User: What is the target?

Expert: It is a subunit of an SCF E3 ubiquitin ligase complex from Moniliophthora roreri, possibly just one domain of that protein.

User: Here are the sequences.

Target: MVLLVTSDNEQFTADKEVVERSVLIKNMLEDVGESDQPIPLPNVSSSVLKKVLEYCEHHRGEPLPAADSDQSQDDTRKRTTDISEWDQKFITVDQEMLFEIILAANYLDIKSLLCVLFTQFCSVILTRYRPVTSAAKLSRT

Starting binder, a 72-residue minibinder: PPPPDGEIVDVSEATYERIKRVLGEMADELRRELRRILREKGAVPGYAEMYRLLRRYWRLMTRTAREIVAAQ

Predicted starting complex, target first:
């Protein structure tokens, strides 16, 4: 378990494997030798950290997409409308919160989250447009 | 805050795919710009610089989608 302290001085406890998706936190843990001392996150508020940890917990155990995901996962970043149902719910935050989560992911160096958040830019904008086909009209009758 | 109700626009499938492709290319450009900044400055962008970059791309992507629809 790892103890984190936010910019607004709230404390969070999270599993080491979850928080090590952040390269910043992983490097800090390696430098300190995995002590019980809290890791200060002066650039991340508690509300934003909750969202970041929610993401990291949901994607626990997934390969890191930045370095070893150049196989088929590179193609998924171009398929911005193919985000998971969970990821779609995750983007149901306002624009200000989305920007704050992106800022936190950048500070924490969570490349997988950054990739998803840029995809969510597209997905949020795309929700304003609905493709209409003859098949869609027929399904209503 | 939730978006206004009148924001949903019906488009053809071809137009929708064009929006998706163009916005995806713009998101890739943003990612490349961030990588360039990290490489050149040895650090990620500061809060204000990052915020301005995100707002710039958000506005560009929103406008571009609107222009694509207007041209359909």
């Amino acid at each position: 378990m790892v103890l984190l302290v936010t910019s607004d001085n709230e404390q969070f406890t999270a599993d080491k494997e979850v928080v090590e998706r952040s390269v910043l936190i992983k490097n800090m843990l390696e430098d300190v030798g995995e002590s019980d001392q809290p890791i200060p996150l002066p650039n991340v508020s508690s509300s934003v950290l909750k969202k970041v940890l929610e993401y990291c917990e949901h994607h626990r155990g997934e390969p890191l997409p930045a370095a070893d995901s150049d196989q088929s996962q590179d193609d998924t970043r171009k398929r911005t409308t193919d985000i998971s149902e969970w990821d779609q719910k995750f983007i149901t935050v306002d624009q200000e919160m989305l920007f704050e989560i992106i800022l936190a992911a950048n500070y924490l160096d969570i490349k997988s989250l950054l990739c998803v958040l840029f995809t969510q830019f597209c997905s949020v904008i795309l929700t304003r447009y609905r493709p209409v086909t003859s098949a869609a009209k027929l399904s209503r009758t | 805050p939730p978006p206004p109700d009148g924001e949903i626009v019906d488009v053809s499938e071809a137009t929708y795919e064009r929006i998706k492709r163009v916005l995806g290319e713009m998101a890739d450009e943003l990612r490349r710009e961030l990588r360039r900044i990290l490489r050149e400055k040895g650090a990620v962008p500061g809060y204000a610089e990052m915020y301005r970059l995100l707002r710039r791309y958000w506005r560009l992507m929103t406008r571009t989608a609107r222009e694509i629809v207007a041209a359909q």

Where does the binder sit?

Expert: Its two helices cover a largely hydrophobic, helical surface that includes target F99, L103, F118, F121, I125 and L126. Its short strand pairs with the target backbone from R128 to V132. Every structure here, and every gain, loss or neutral effect, is a computational estimate rather than a measurement. Each design is compared with the parent, meaning the best binder so far.

User: Does the binder substitution E13D increase binding, decrease it or leave it unchanged?

Expert: Predicted binding is about unchanged. In the first helix, E13 only grazes target P131, V132 and T133. The shorter aspartate keeps the charge and hydrogen-bonds to T133, but this peripheral bond brings no evident benefit. The parent stays.

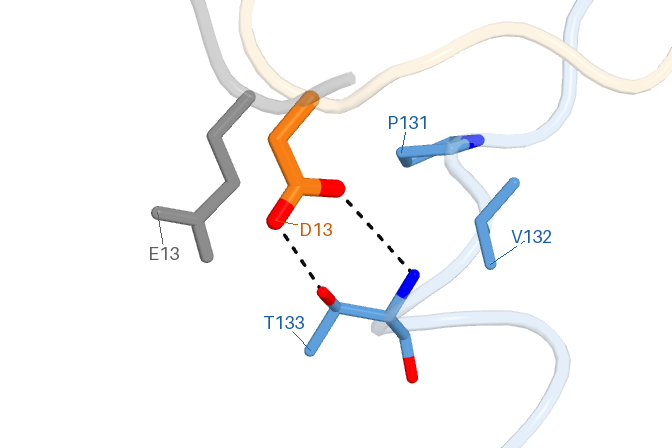
E13D beside target P131, V132 and T133, with the old side chain gray, the new one orange and target residues blue. Throughout, dashed lines are the polar contacts of just the one model drawn; the text counts only contacts that most of the models share.

User: Is binding enhanced by R55V with A65Y?

Expert: No, it is predicted to be greatly diminished, so neither is kept. In the second helix, R55 brushes target F99 and A65 rests on target Y129. Tyrosine may be too large for alanine's space, but this design has no reliable pose, and either substitution could be responsible.

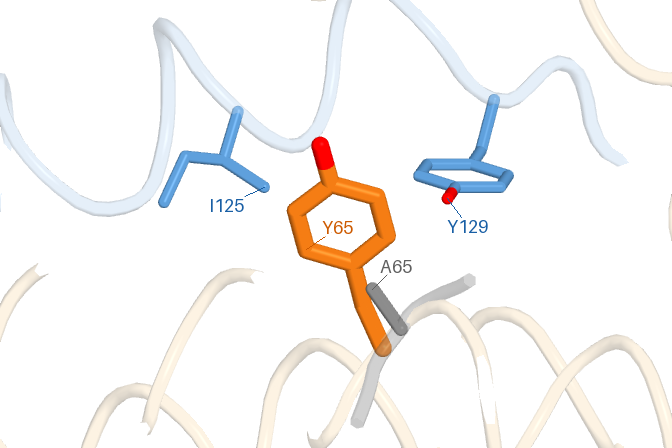
A65Y with target I125 and Y129.

User: What happens with I19W and V44L?

Expert: Predicted binding goes down, and the pair is dropped. I19 in the first helix packs against target L126 and Y129, while V44 in the connecting loop meets target N106. Both replacements add bulk and might crowd those contacts, though the pose is too uncertain to tell.

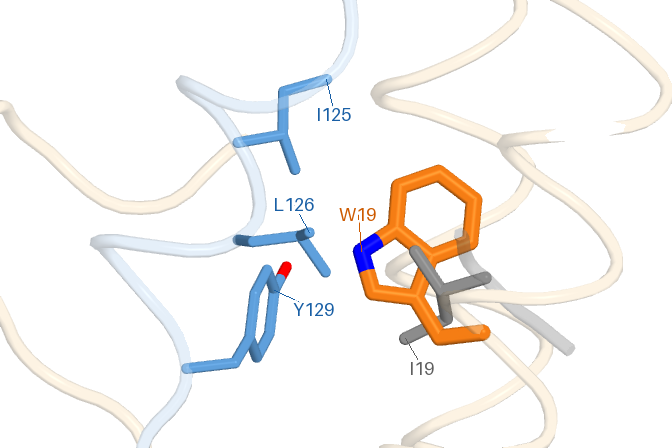
I19W with target I125, L126 and Y129.

User: Should W58Q be considered a gain-of-binding substitution?

Expert: Yes, the predicted gain is large, and this design becomes the parent. In the second helix, W58 lies against target Q95, F99, F121, V124 and I125. Glutamine trades that packing for a hydrogen bond to Q95.

Elsewhere, binder V44 loses target N106, but the first helix gains contacts: the L34 backbone hydrogen-bonds to N106, R35 forms a salt bridge with target D109, and L38 meets target Y107. Removing the bulky ring may let the helices settle better.

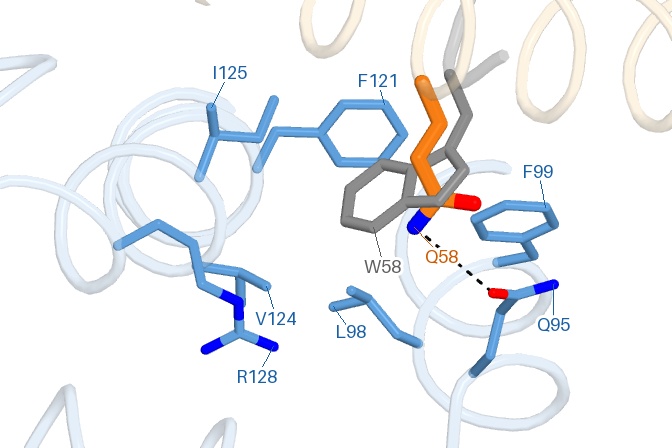
W58Q among target Q95, F99, F121, V124 and I125.

User: Rate A27V as positive, negative or null for affinity.

Expert: Negative, by prediction, so A27 stays. This first-helix alanine sits on target F118, and valine also reaches target C122. However, binder L34, R35 and L38 lose their newly gained contacts. The branched side chain may prop the helix away from the surface.

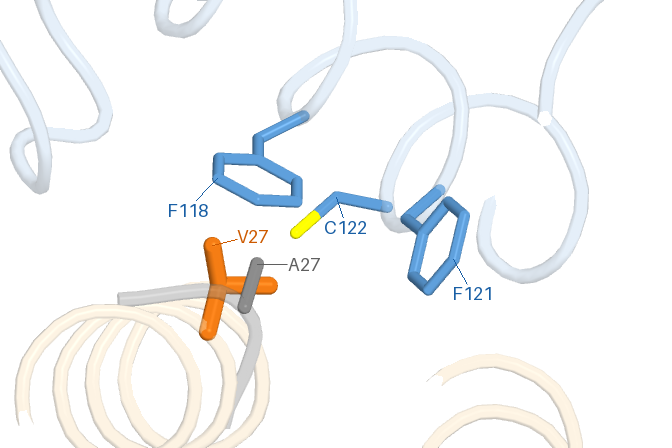
A27V against target F118, F121 and C122.

User: How would you classify K20E with L54M?

Expert: Predicted binding increases, and both enter the parent. Position 20 reverses charge yet still leans on target L126. Methionine at 54 covers the same target residues as leucine: F99, I102 and L103. Binder Y47 swaps a hydrogen bond to the target N43 backbone for one to target E100, while binder Y51 loses contact with E100. Flexible methionine may fit the hydrophobic patch better, but neither substitution can be credited separately.

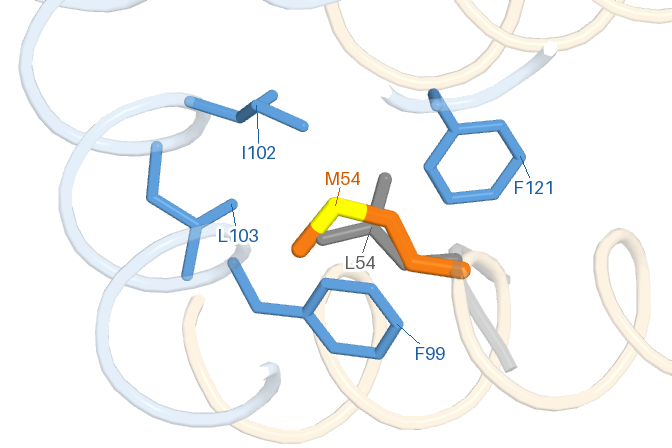
L54M with target F99, I102, L103 and F121.

User: Does I8V enhance binding?

Expert: No, predicted binding is essentially unaltered, and the parent is retained. Just before the binder's strand, I8 packs along target R128 and R130. The smaller valine keeps only R130, suggesting that the R128 side-chain contact is dispensable.

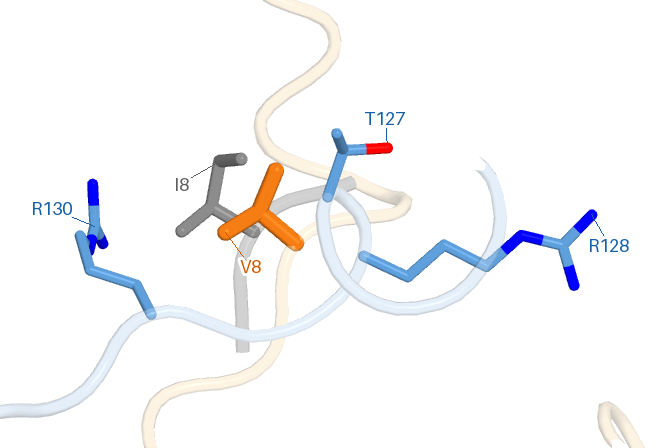
I8V near target T127, R128 and R130.

User: What happens to binding with V11F?

Expert: It is predicted to fall sharply, so valine stays. V11, in the strand, packs on target Y129 and makes backbone hydrogen bonds with target R130 and V132. Phenylalanine touches Y129, R130 and P131 but loses those bonds. The pose shifts, and binder V9 loses its backbone bond to target R128. The ring is probably too bulky for the strands to pair closely.

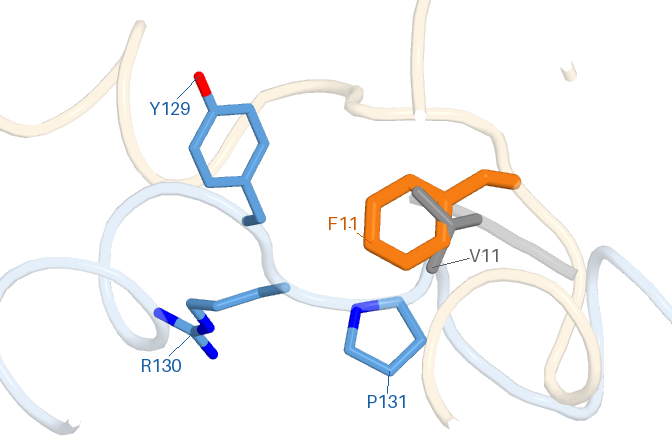
V11F with target Y129, R130 and P131, the old binder overlaid on the new pose.

User: Is I8N with A65K a gain-of-binding design?

Expert: No, it shows a large predicted loss and is discarded. Asparagine puts a polar group where I8 lies along target R128 and R130, and lysine puts a long, charged chain where A65 meets target Y129. Either could spoil nonpolar packing, but no dependable pose emerges to confirm that.

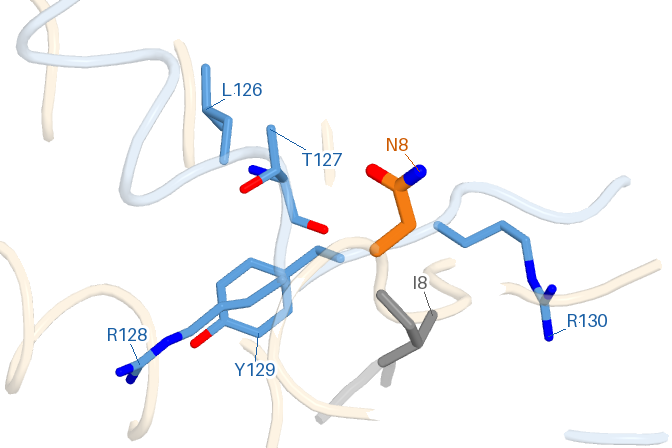
I8N near target R128, Y129 and R130, the variant overlaid on the earlier design's pose.

User: How does M50F with T62S rate for affinity?

Expert: Negative, the predictions say, and the parent stands. Both sit in the second helix. Phenylalanine at 50 packs on target L103 just as methionine does. T62 skims target I125 and R128, whereas serine skims I125 and Y129. These similar contacts do not explain the decline.

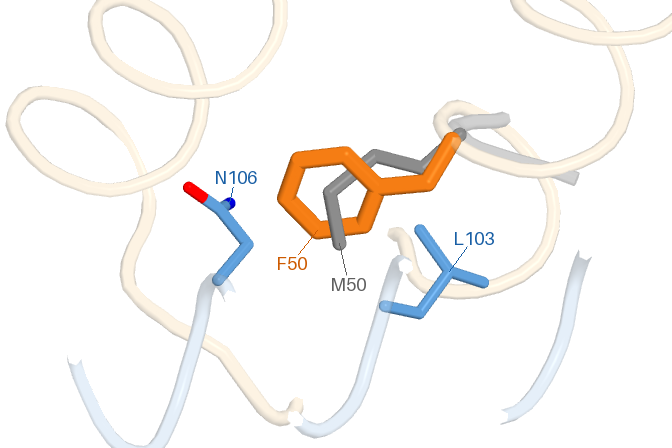
M50F beside target L103 and N106.

User: Classify the effect of A43K with A65E.

Expert: A large predicted decrease, so neither carries forward. In the loop, A43 touches target Y107, while lysine finds no stable partner. Glutamate at 65 keeps target Y129, hydrogen-bonds to it and forms a salt bridge with target R128. Yet binder L30, L38 and V44 lose target F121, N106 and P42, respectively. New polar bonds evidently need not offset disrupted packing elsewhere.

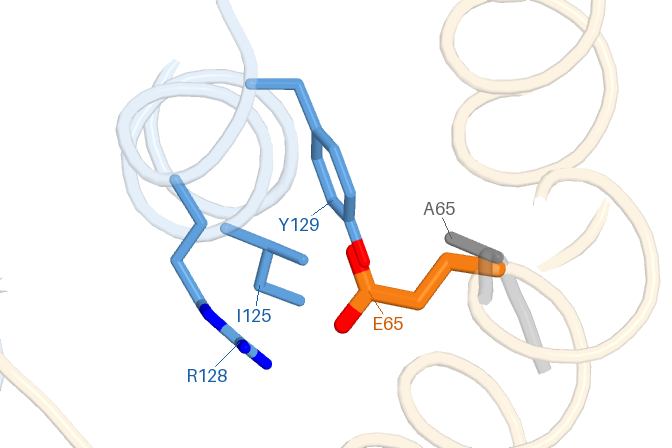
A65E with target I125, R128 and Y129.

User: Is binding enhanced by Y16H with L34V?

Expert: No, the computed binding is much diminished, and both are set aside. In the first helix, Y16 covers target L126, Y129 and P131. The smaller histidine loses L126 but hydrogen-bonds to the Y129 backbone. L34 lightly touches target I102, N106 and F118, and valine loses I102. Binder R35 also loses its bridge to target D109, and binder L23 and L38 lose packing. This design alone cannot apportion the damage.

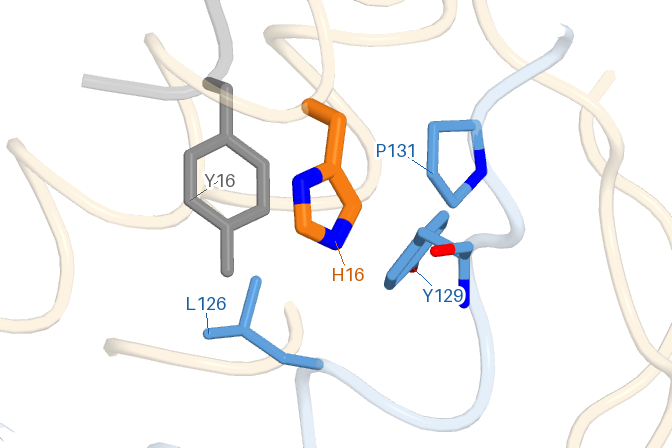
Y16H against target L126, Y129 and P131.

User: What happens with E20R and R35N?

Expert: Predicted binding drops steeply, leaving the parent in place. Arginine at 20 still packs on target L126. Asparagine at 35, short and neutral, loses the salt bridge to target D109 and has no lasting contact. Binder L34 and M50 gain some packing, but binder L38 and A43 leave target Y107. Losing the bridge is a plausible cause, although E20R may contribute.

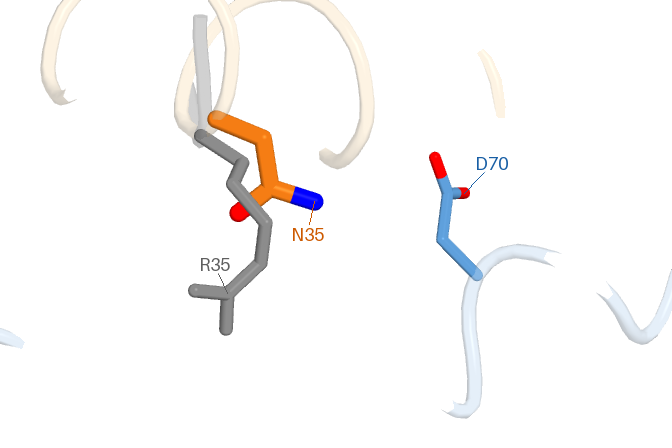
R35N with target D70, the old binder overlaid on the new pose.

User: Does L34V alone count as a gain?

Expert: No, it brings a large predicted loss, and leucine stays. Valine grazes only target N106, giving up I102 and F118. Binder R35 loses target D109 and ends up near the like-charged target K111, while binder L38 and V44 also lose contacts. Despite its light touch, leucine may position this end of the helix, and beta-branched valine is less suited to helices. This substitution could also account for the loss seen when it accompanies Y16H.

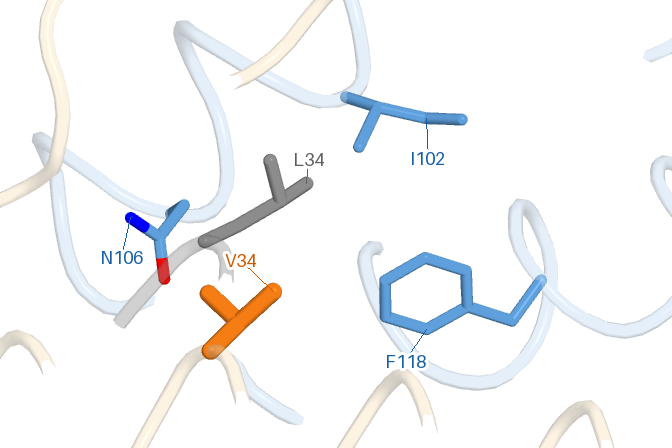
L34V near target I102, N106 and F118.

User: Rate R31M with Q58L for affinity.

Expert: Negative in the predictions, so neither is adopted. R31 packs on target F118, and methionine adds target L114. Leucine at 58 exchanges the hydrogen bond to target Q95 for packing on target F121 and I125, and binder M54 also gains F121. As with tryptophan, a hydrophobic residue at 58 accompanies a poorer result than glutamine. That suggests the polar contact matters, though R31M clouds the comparison.

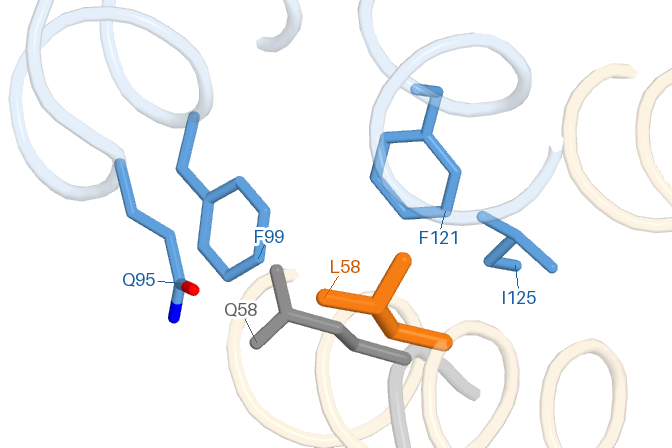
Q58L with target Q95, F99, F121 and I125.

User: How would you classify A43P with Y47R?

Expert: Predicted binding increases, and both join the parent. Proline keeps alanine's contact with target Y107, adds target N43 and may stiffen the loop. Arginine at 47 retains tyrosine's packing on target L103, replaces the hydrogen bond to target E100 with a salt bridge, and bonds to the N43 backbone. Binder Y51 loses L103. Both substitutions look chemically suitable, but their shares of the gain are unknown.

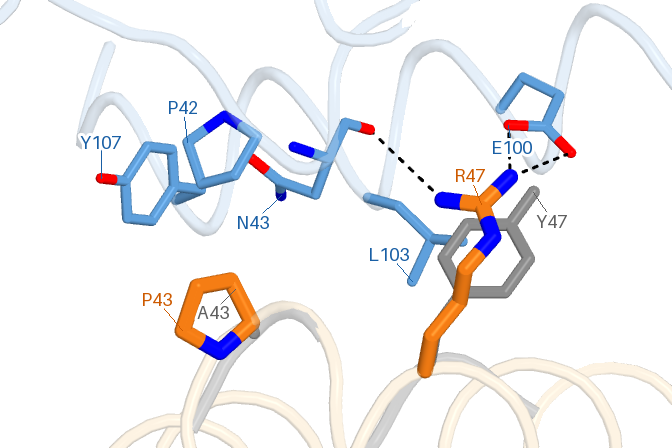
Y47R and A43P with target P42, N43, E100, L103 and Y107.

User: Which design is best overall?

Expert: That last one, carrying K20E, A43P, Y47R, L54M and W58Q. It is predicted to bind far better than the start, with a confidently modelled interface.

Final binder: PPPPDGEIVDVSEATYERIERVLGEMADELRRELRRILREKGPVPGRAEMYRLMRRYQRLMTRTAREIVAAQ

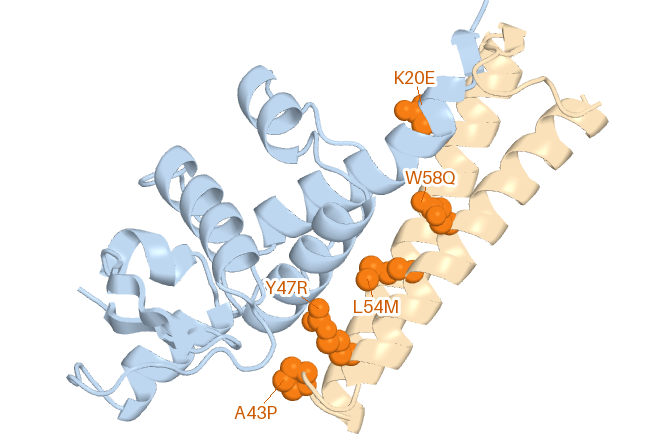
The final complex, with the target pale blue, the binder pale orange and side chains that differ from the start as orange spheres.

User: What does this target want from a binder?

Expert: The predictions favor a strand paired with target R128, R130 and V132 through binder V9 and V11, with a compact side chain at 11. They favor hydrophobic packing from binder Y16, I19 and L23 around target L126, from L30 and M61 around target F121, and from M50 and M54 around target L103. Alanine suits 27, and leucine suits 34.

Around that core, they favor matched polar partners: binder Q58 for target Q95, R35 for target D109 and R47 for target E100, with P43 against target Y107. The evidence for R35, P43, R47 and M54 comes from paired substitutions. Positions 8 and 13 tolerate conservative changes.

The predictions argue against added bulk at 11 or 27, tryptophan at 58, valine at 34 and, less certainly, anything large at 65. Above all, they disfavor a local contact gained at the cost of the strand pairing or the first helix's hold near target N106, Y107 and D109.